The target was a DUF2262 domain-containing protein from Acaryochloris.

Target sequence: MDHDFLSEITRDGEDGIITIEYEGHTIDIRLISDGQPFGMALQLATEIIEQLPEYDVVAKNIIVNDLCDIYNNGWNEYDEVQADGSLKSVSHPPLTTTEFEQKFFLAGVNITGNTVVELFYDNSGLFWGHAVLVQSLNGSDFNTARAELLG

Starting minibinder sequence: QSKLERVLEAFEEKLEELEDSEEIEYRLFIQRDDDGTAKLHVQFVYYDKKNNRSQPAILVMVFEADNEEEAKEMAKALLEALEER

Computed backbone of the complex, before any changes:
């Protein structure tokens, strides 16, 4: 496959952005040099992009393992404040791991130096607009990666 | 400065950051914790004029409350601030 994304890097000082098409939508891959040569982040970003579907599967497994029970035991029930100040109680039934996984869509990637990979996920509103992050501190090695809510 | 004053100040700062945005929608959610504390989540859904985007952007703030009643007080204050704009 031709790697045209290397020819379309937008630089921002020490940093850069690669925009790619993934599963029918565009995703920004942000390259953060963090005081290292830009080529370090670019090399890691290239590795991630070339195998992005595989990393996406791994990340979604981590999300299910870390967050599915959290959703089913705390975020599926809440009060929404109405414009008049009254509360509307909301309760959604628990999701299976398969149903939960299907709500997640890769939305963006940050690469910091040759060390940090961060995958950001849209979650179809399950967490009220909070994004979900899967972070590796060991480059492309996600063995110790965890999922967390942002915000 | 009281906690409510800090909440309002943070909220107003965020609104100023979004002043160039269009069609800002707000949703407020109260999450109760097992220990009796609560959190007020504020979701902003907006369009950024500068980027001419076809999809809305989403931004969230979280304010911690000692209990559900304080979270309701925060929510009421934010709604009143929105009405004044």
């Amino acid at each position: 496959m031709d790697h045209d994304f290397l020819s379309e890097i937008t630089r921002d000082g020490e940093d850069g952005i690669i925009t790619i098409e993934y599963e029918g939508h565009t995703i920004d891959i942000r390259l953060i040099s963090d005081g290292q040569p830009f080529g370090m982040a670019l090399q890691l970003a290239t590795e991630i992009i070339e195998q992005l579907p595989e990393y996406d599967v791994v990340a979604k497994n981590i999300i299910v393992n870390d967050l599915c029970d959290i959703y089913n035991n705390g975020w599926n029930e809440y009060d929404e404040v109405q414009a008049d100040g009254s509360l509307k109680s909301v309760s959604h039934p628990p999701l299976t791991t398969t149903e939960f996984e299907q709500k997640f869509f890769l939305a963006g990637v940050n690469i910091t130096g040759n060390t940090v990979v961060e995958l950001f996920y849209d979650n179809s509103g399950l967490f009220w607009g909070h994004a979900v992050l899967v972070q590796s501190l060991n480059g492309s090695d996600f063995n110790t990666a965890r999922a967390e809510l942002l915000g | 400065q009281s906690k409510l004053e800090r909440v309002l100040e943070a909220f107003e700062e965020k609104l100023e950051e979004l002043e160039d945005s269009e069609e800002i929608e707000y949703r407020l959610f109260i999450q109760r914790d097992d220990d009796g504390t609560a959190k007020l989540h504020v979701q902003f859904v907006y369009y950024d004029k500068k980027n001419n985007r076809s999809q809305p952007a989403i931004l969230v703030m979280v304010f911690e409350a000692d209990n559900e009643e304080e979270a309701k007080e925060m929510a009421k204050a934010l709604l009143e601030a929105l009405e004044e704009r």

All structures and binding outcomes here were predicted by computer, not measured.

The first mutant, R27S with H41S, was predicted to bind far more weakly than the starting design. On the binder's first strand, Arg27 had formed a salt bridge with target Glu80. On the second, His41 had lain against target Trp75, Trp128 and His130, hydrogen bonding to the last. The short serines kept little beyond a contact with Trp128, and either loss could have mattered.

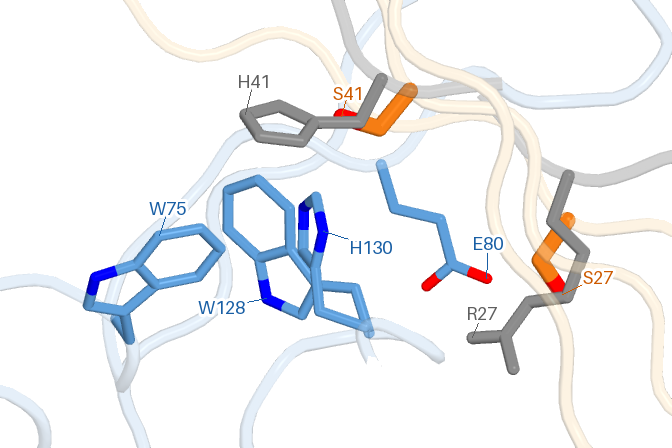
H41S and R27S near target Trp75, Glu80, Trp128 and His130, with old side chains gray, new ones orange and target residues blue. Here and below, any dashes link polar atoms that lie close in one sampled model; the discussion ignores those that don't recur across predictions.

With R27K and Q43I, predicted binding was essentially unchanged. Lys27 did not sustain the salt bridge. On the second strand, Ile43 traded a hydrogen bond to the target's Trp128 backbone for contact with Gly129, while binder Val60 reached target Gly151. The bridge seemed dispensable, pointing to His41 as the costlier loss earlier.

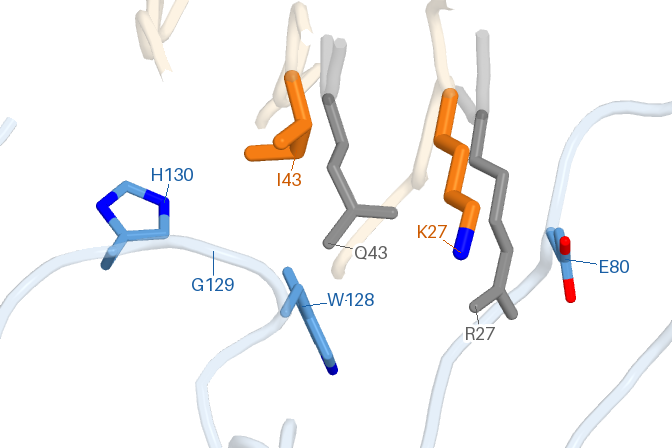
Q43I and R27K with target Glu80, Trp128, Gly129 and His130.

L28V with Q31F was predicted to destabilize the complex severely. In the first strand, Leu28 had made a backbone hydrogen bond with target Val81, and Gln31 had rested against target Trp75 and Trp128. The mutant could not be placed reliably, so contacts offered no explanation.

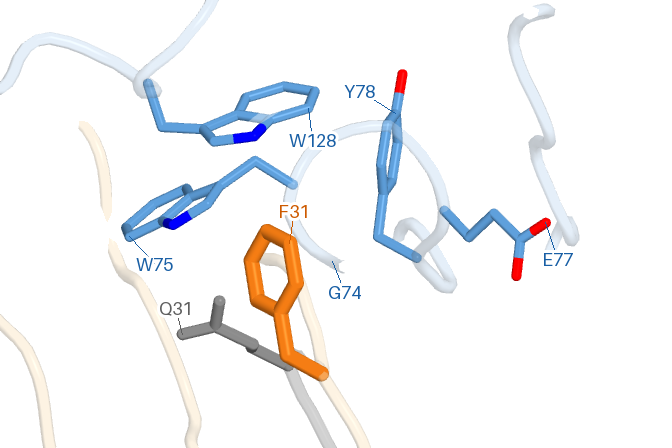
Q31F with target Gly74, Trp75, Tyr78 and Trp128.

F29Y and K72E left predicted binding about the same. Tyr29, in the first strand, kept the aromatic contacts with target Tyr78 and Trp128 but not the one with Glu80, and binder Gln43 lost its hydrogen bond. On the second helix, Glu72 met target Leu87 as lysine had, suggesting that this contact did not depend on charge.

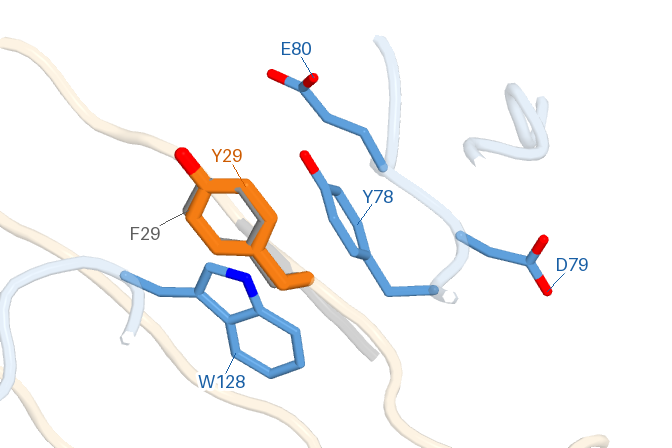
F29Y with target Tyr78, Asp79, Glu80 and Trp128.

The mutant carrying Q31M, Q43L and E68W was predicted to bind worse. Met31 added contact with target Gly74. On the second helix, Trp68 replaced a likely repulsion from target Asp79 with a hydrogen bond and reached Leu87. Leu43 touched target Trp128 but could not hydrogen bond to its backbone. The apparent gains left the decline without a clear cause.

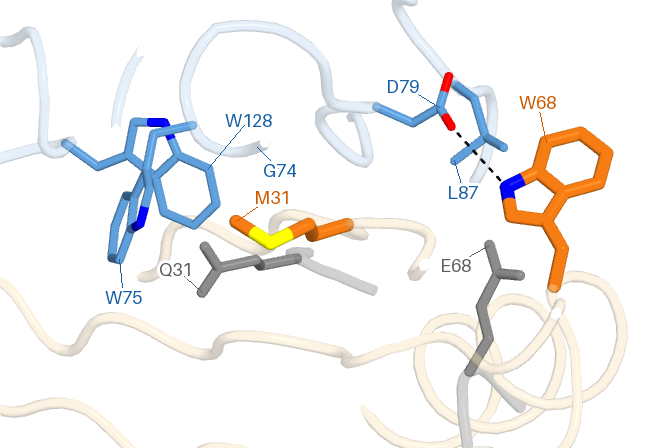
Q31M and E68W with target Gly74, Trp75, Asp79, Leu87 and Trp128.

K72Q with E83K was predicted to bind more tightly, and became the working design. Gln72 stayed against target Leu87, and its amide added a hydrogen bond to the Gly85 backbone. Along the same helix, binder Glu68 and Lys76 gained contact with Leu87 and Gly85, respectively, although binder Phe29 lost target Glu80. A better-seated helix was a plausible reason, but Lys83, which had no lasting target contact, could have contributed indirectly.

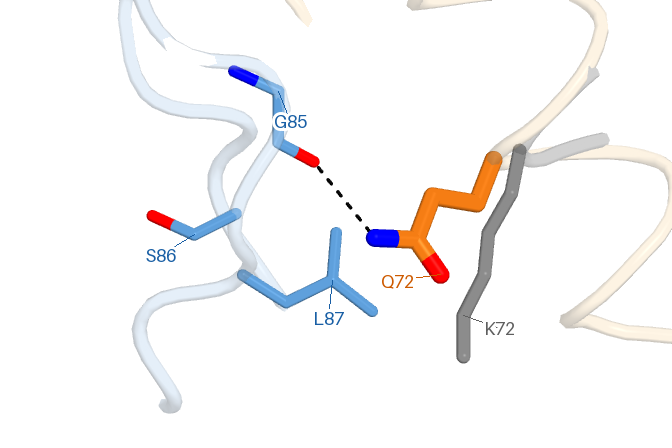
K72Q with target Gly85, Ser86 and Leu87.

For Q31E, V60N and L79F together, predicted binding was sharply reduced. Third-strand Val60 had covered target Gly129 and His130, and Leu79 on the second helix had grazed the target's Val81 to Gly85 stretch. No dependable binding mode emerged. A charge beside the target's tryptophans, a polar group replacing valine or a bulkier helix residue could each have interfered.

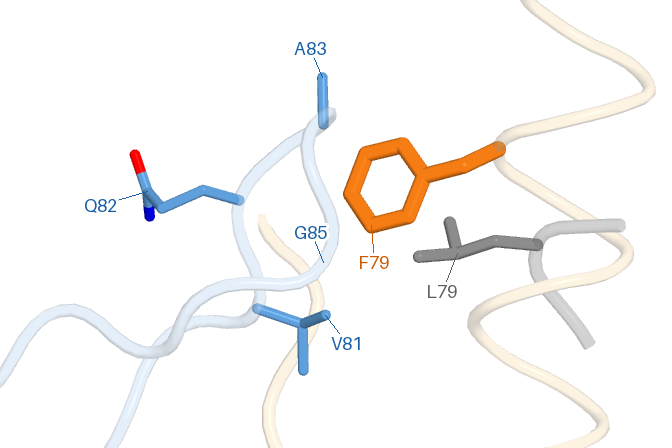
L79F with target Val81, Gln82, Ala83 and Gly85.

Combining R27E, F29Y and Q43V made little difference to predicted binding. Glu27 lost the salt bridge, and Val43 only brushed target Trp128 and Gly129. Meanwhile, binder Tyr29 reached target Glu80, Ile30 reached Leu87, and Gln31 hydrogen bonded to the Gly74 backbone. These gains may have offset the losses, though even charge reversal at position 27 was tolerated.

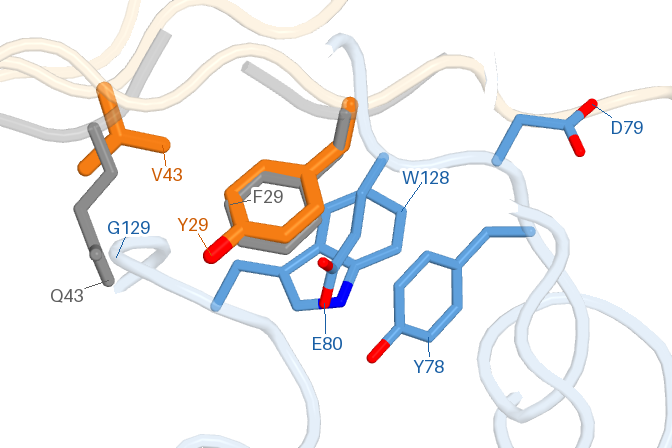
F29Y and Q43V with target Tyr78, Asp79, Glu80, Trp128 and Gly129.

L28F, Q43R and L79I were together predicted to stabilize the complex, and all three entered the working design. Phe28 preserved the backbone pairing and side-chain contact with target Val81. Arg43 gave up glutamine's hydrogen bond but lay along target Trp128 and Gly129, and Ile79 turned a glancing contact into packing against target Ala83. Closer packing may have helped, though no substitution could be credited alone.

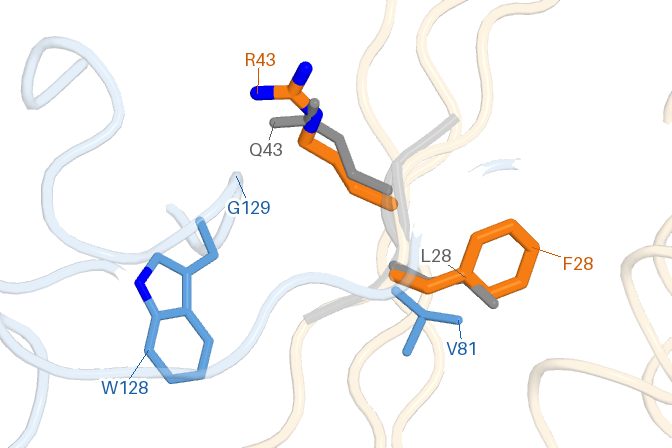
L28F and Q43R with target Val81, Trp128 and Gly129.

The F29R and Q72V mutant was predicted to bind much worse. Arg29 still touched target Tyr78 and Trp128, and added Glu80, but lacked a ring to set against the aromatics. Val72 kept target Leu87 without the Gly85 hydrogen bond. Binder Arg43 and Ile58 also lost target Gly129, and Glu68 lost Leu87, suggesting a loosening across the interface.

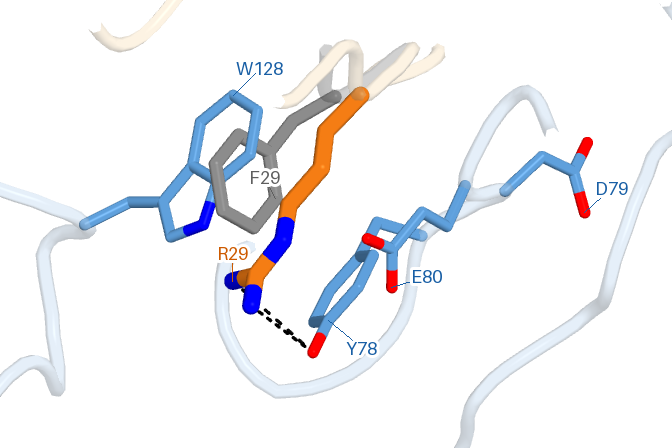
F29R with target Tyr78, Asp79, Glu80 and Trp128.

I30Y, V60T and Q72M greatly reduced predicted binding. Ile30 had paired its backbone with target Asp79 and leaned on Val81. Tyrosine there added bulk, Thr60 made a nonpolar contact more polar, and Met72 removed the amide that bonded to target Gly85. With the mutant's position uncertain, these remained only possible causes.

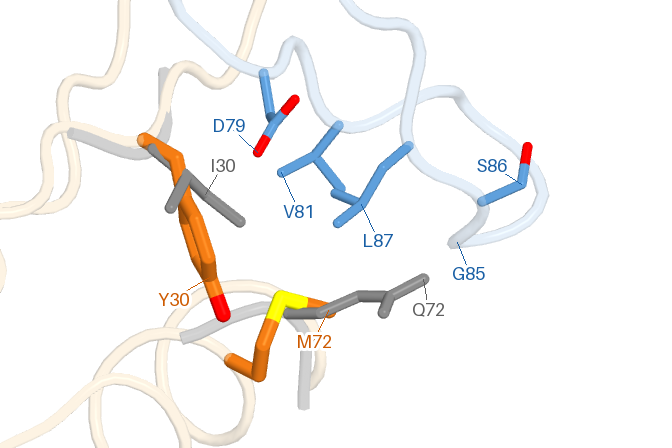
I30Y and Q72M with target Asp79, Val81, Gly85, Ser86 and Leu87.

I30F with A75E was predicted to bind far more weakly, with no trustworthy arrangement on the target. Binder Ile30 and Ala75, the latter on the second helix, had both touched target Val81. A ring and a carboxylate may have been too large, or the latter too polar, for that hydrophobic spot.

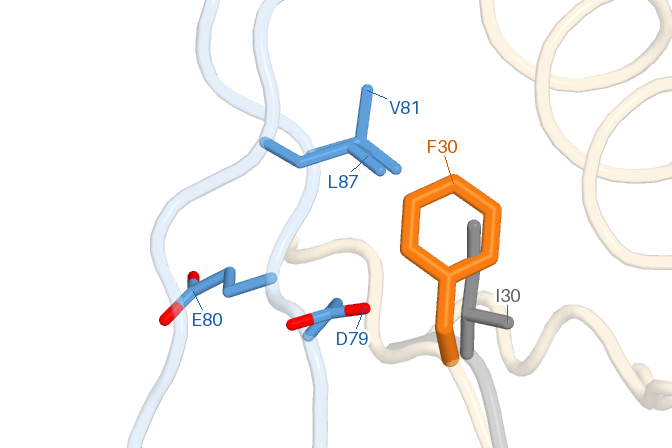
I30F, laid onto the earlier design's pose, with target Asp79, Glu80, Val81 and Leu87.

Substituting E68L, A75M and I79V was predicted to destabilize the complex strongly. The original helix residues had contacted target Leu87, Val81 and Ala83, respectively, but the new contacts could not be resolved. Both mutants that enlarged Ala75 had fared badly, consistent with limited room beside Val81, although neither isolated that change.

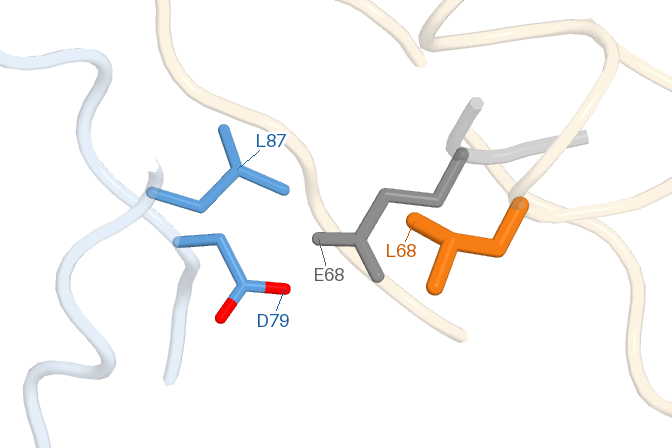
E68L with target Asp79 and Leu87.

With Q1M, F29Y and R43V, predicted binding was reduced. Met1, like the terminal glutamine before it, made no stable target contact, and Tyr29 kept its aromatic partners and added target Glu80. Val43 hardly reached target Trp128, and binder Arg27 lost its salt bridge. Since Tyr29 and loss of that bridge had been tolerated before, shortening Arg43 was the likeliest cause.

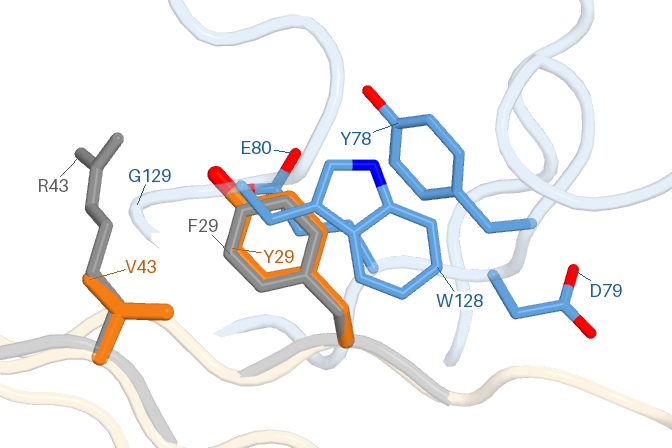
F29Y and R43V with target Tyr78, Asp79, Glu80, Trp128 and Gly129.

H41Q with E68R was predicted to bind far worse. Gln41 kept the hydrogen bond to target His130 and touched both tryptophans, but no longer packed against His130. Arg68 formed a salt bridge with target Asp79, while first-strand Arg32 lost its own bridge to that residue and Arg43 left target Gly129. Binder Gln31 gained a bond to the target's Gly74 backbone. The histidine ring may have mattered beyond its hydrogen bond, or the arginines may have competed for Asp79.

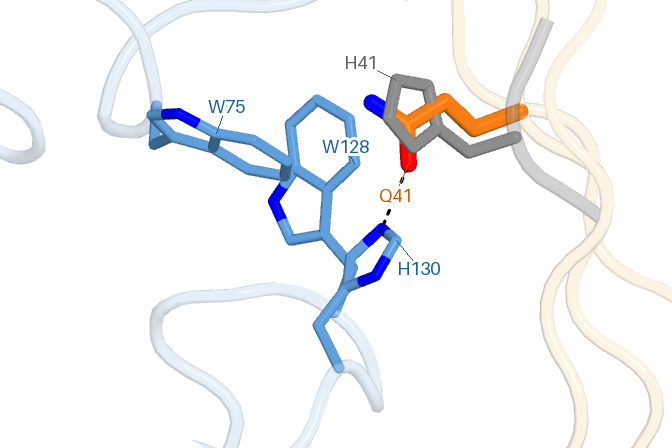
H41Q with target Trp75, Trp128 and His130.

The F29Y, V45T and Q55K mutant was predicted to bind better and became the working design. Tyr29 met target Tyr78 and Trp128 just as phenylalanine had. Neither Thr45 on the second strand nor Lys55 in a loop engaged the target consistently, so the contacts did not account for the gain.

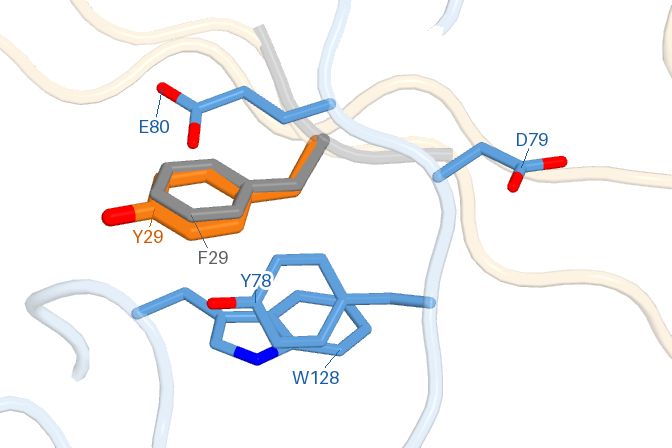
F29Y with target Tyr78, Asp79, Glu80 and Trp128.

Q31L, H41Y and K55T were predicted to make binding much weaker. Leu31 retained contact with target Trp128, and position 55 stayed clear of the target. Tyr41 lost all of histidine's contacts, suggesting that a larger ring did not fit. Binder Ile58 and Ile79 also lost target Gly129 and Ala83, respectively, although Tyr29 gained Glu80.

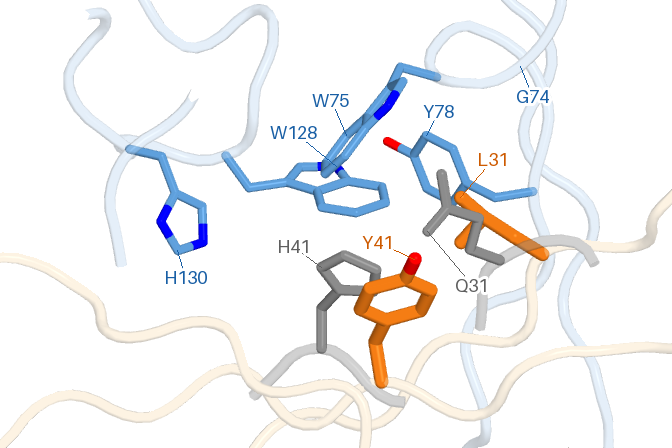
H41Y and Q31L with target Gly74, Trp75, Tyr78, Trp128 and His130.

The best design overall carried L28F, F29Y, Q43R, V45T, Q55K, K72Q, L79I and E83K. It was predicted to bind far better than the starting design, with a confidently modelled interface.

Final sequence: QSKLERVLEAFEEKLEELEDSEEIEYRFYIQRDDDGTAKLHVRFTYYDKKNNRSKPAILVMVFEADNEEEAQEMAKALIEALKER

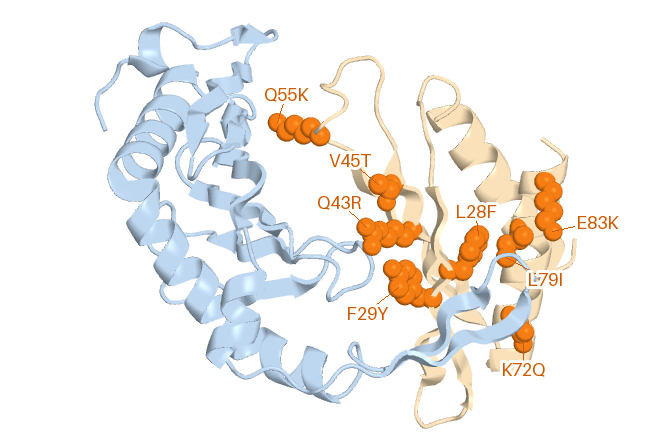
The final complex, with the target pale blue, the binder pale orange and side chains that differ from the start as orange spheres.

The predictions favored a binder whose first strand paired, through the backbones of residues 28 and 30, with target Val81 and Asp79. Around Val81 they favored hydrophobic Phe28 and Ile30 and a small Ala75, with Arg32 bridging to Asp79. The target's Trp75, Tyr78 and Trp128 to His130 patch was best met by an aromatic ring at binder position 29, Gln31, His41, a long Arg43 and nonpolar Ile58 and Val60. On the helix, the preferred designs had Gln72 bonding to the target's Gly85 backbone and Ile79 against Ala83. Position 27 was tolerant, and removing Glu68's like charge near Asp79 never came with better predicted binding.

The predictions argued against replacing His41 or Gln31, putting arginine at 29, enlarging residues 30 or 75, and making position 60 polar. Because every mutant combined substitutions, these preferences were inferred from patterns rather than established residue by residue.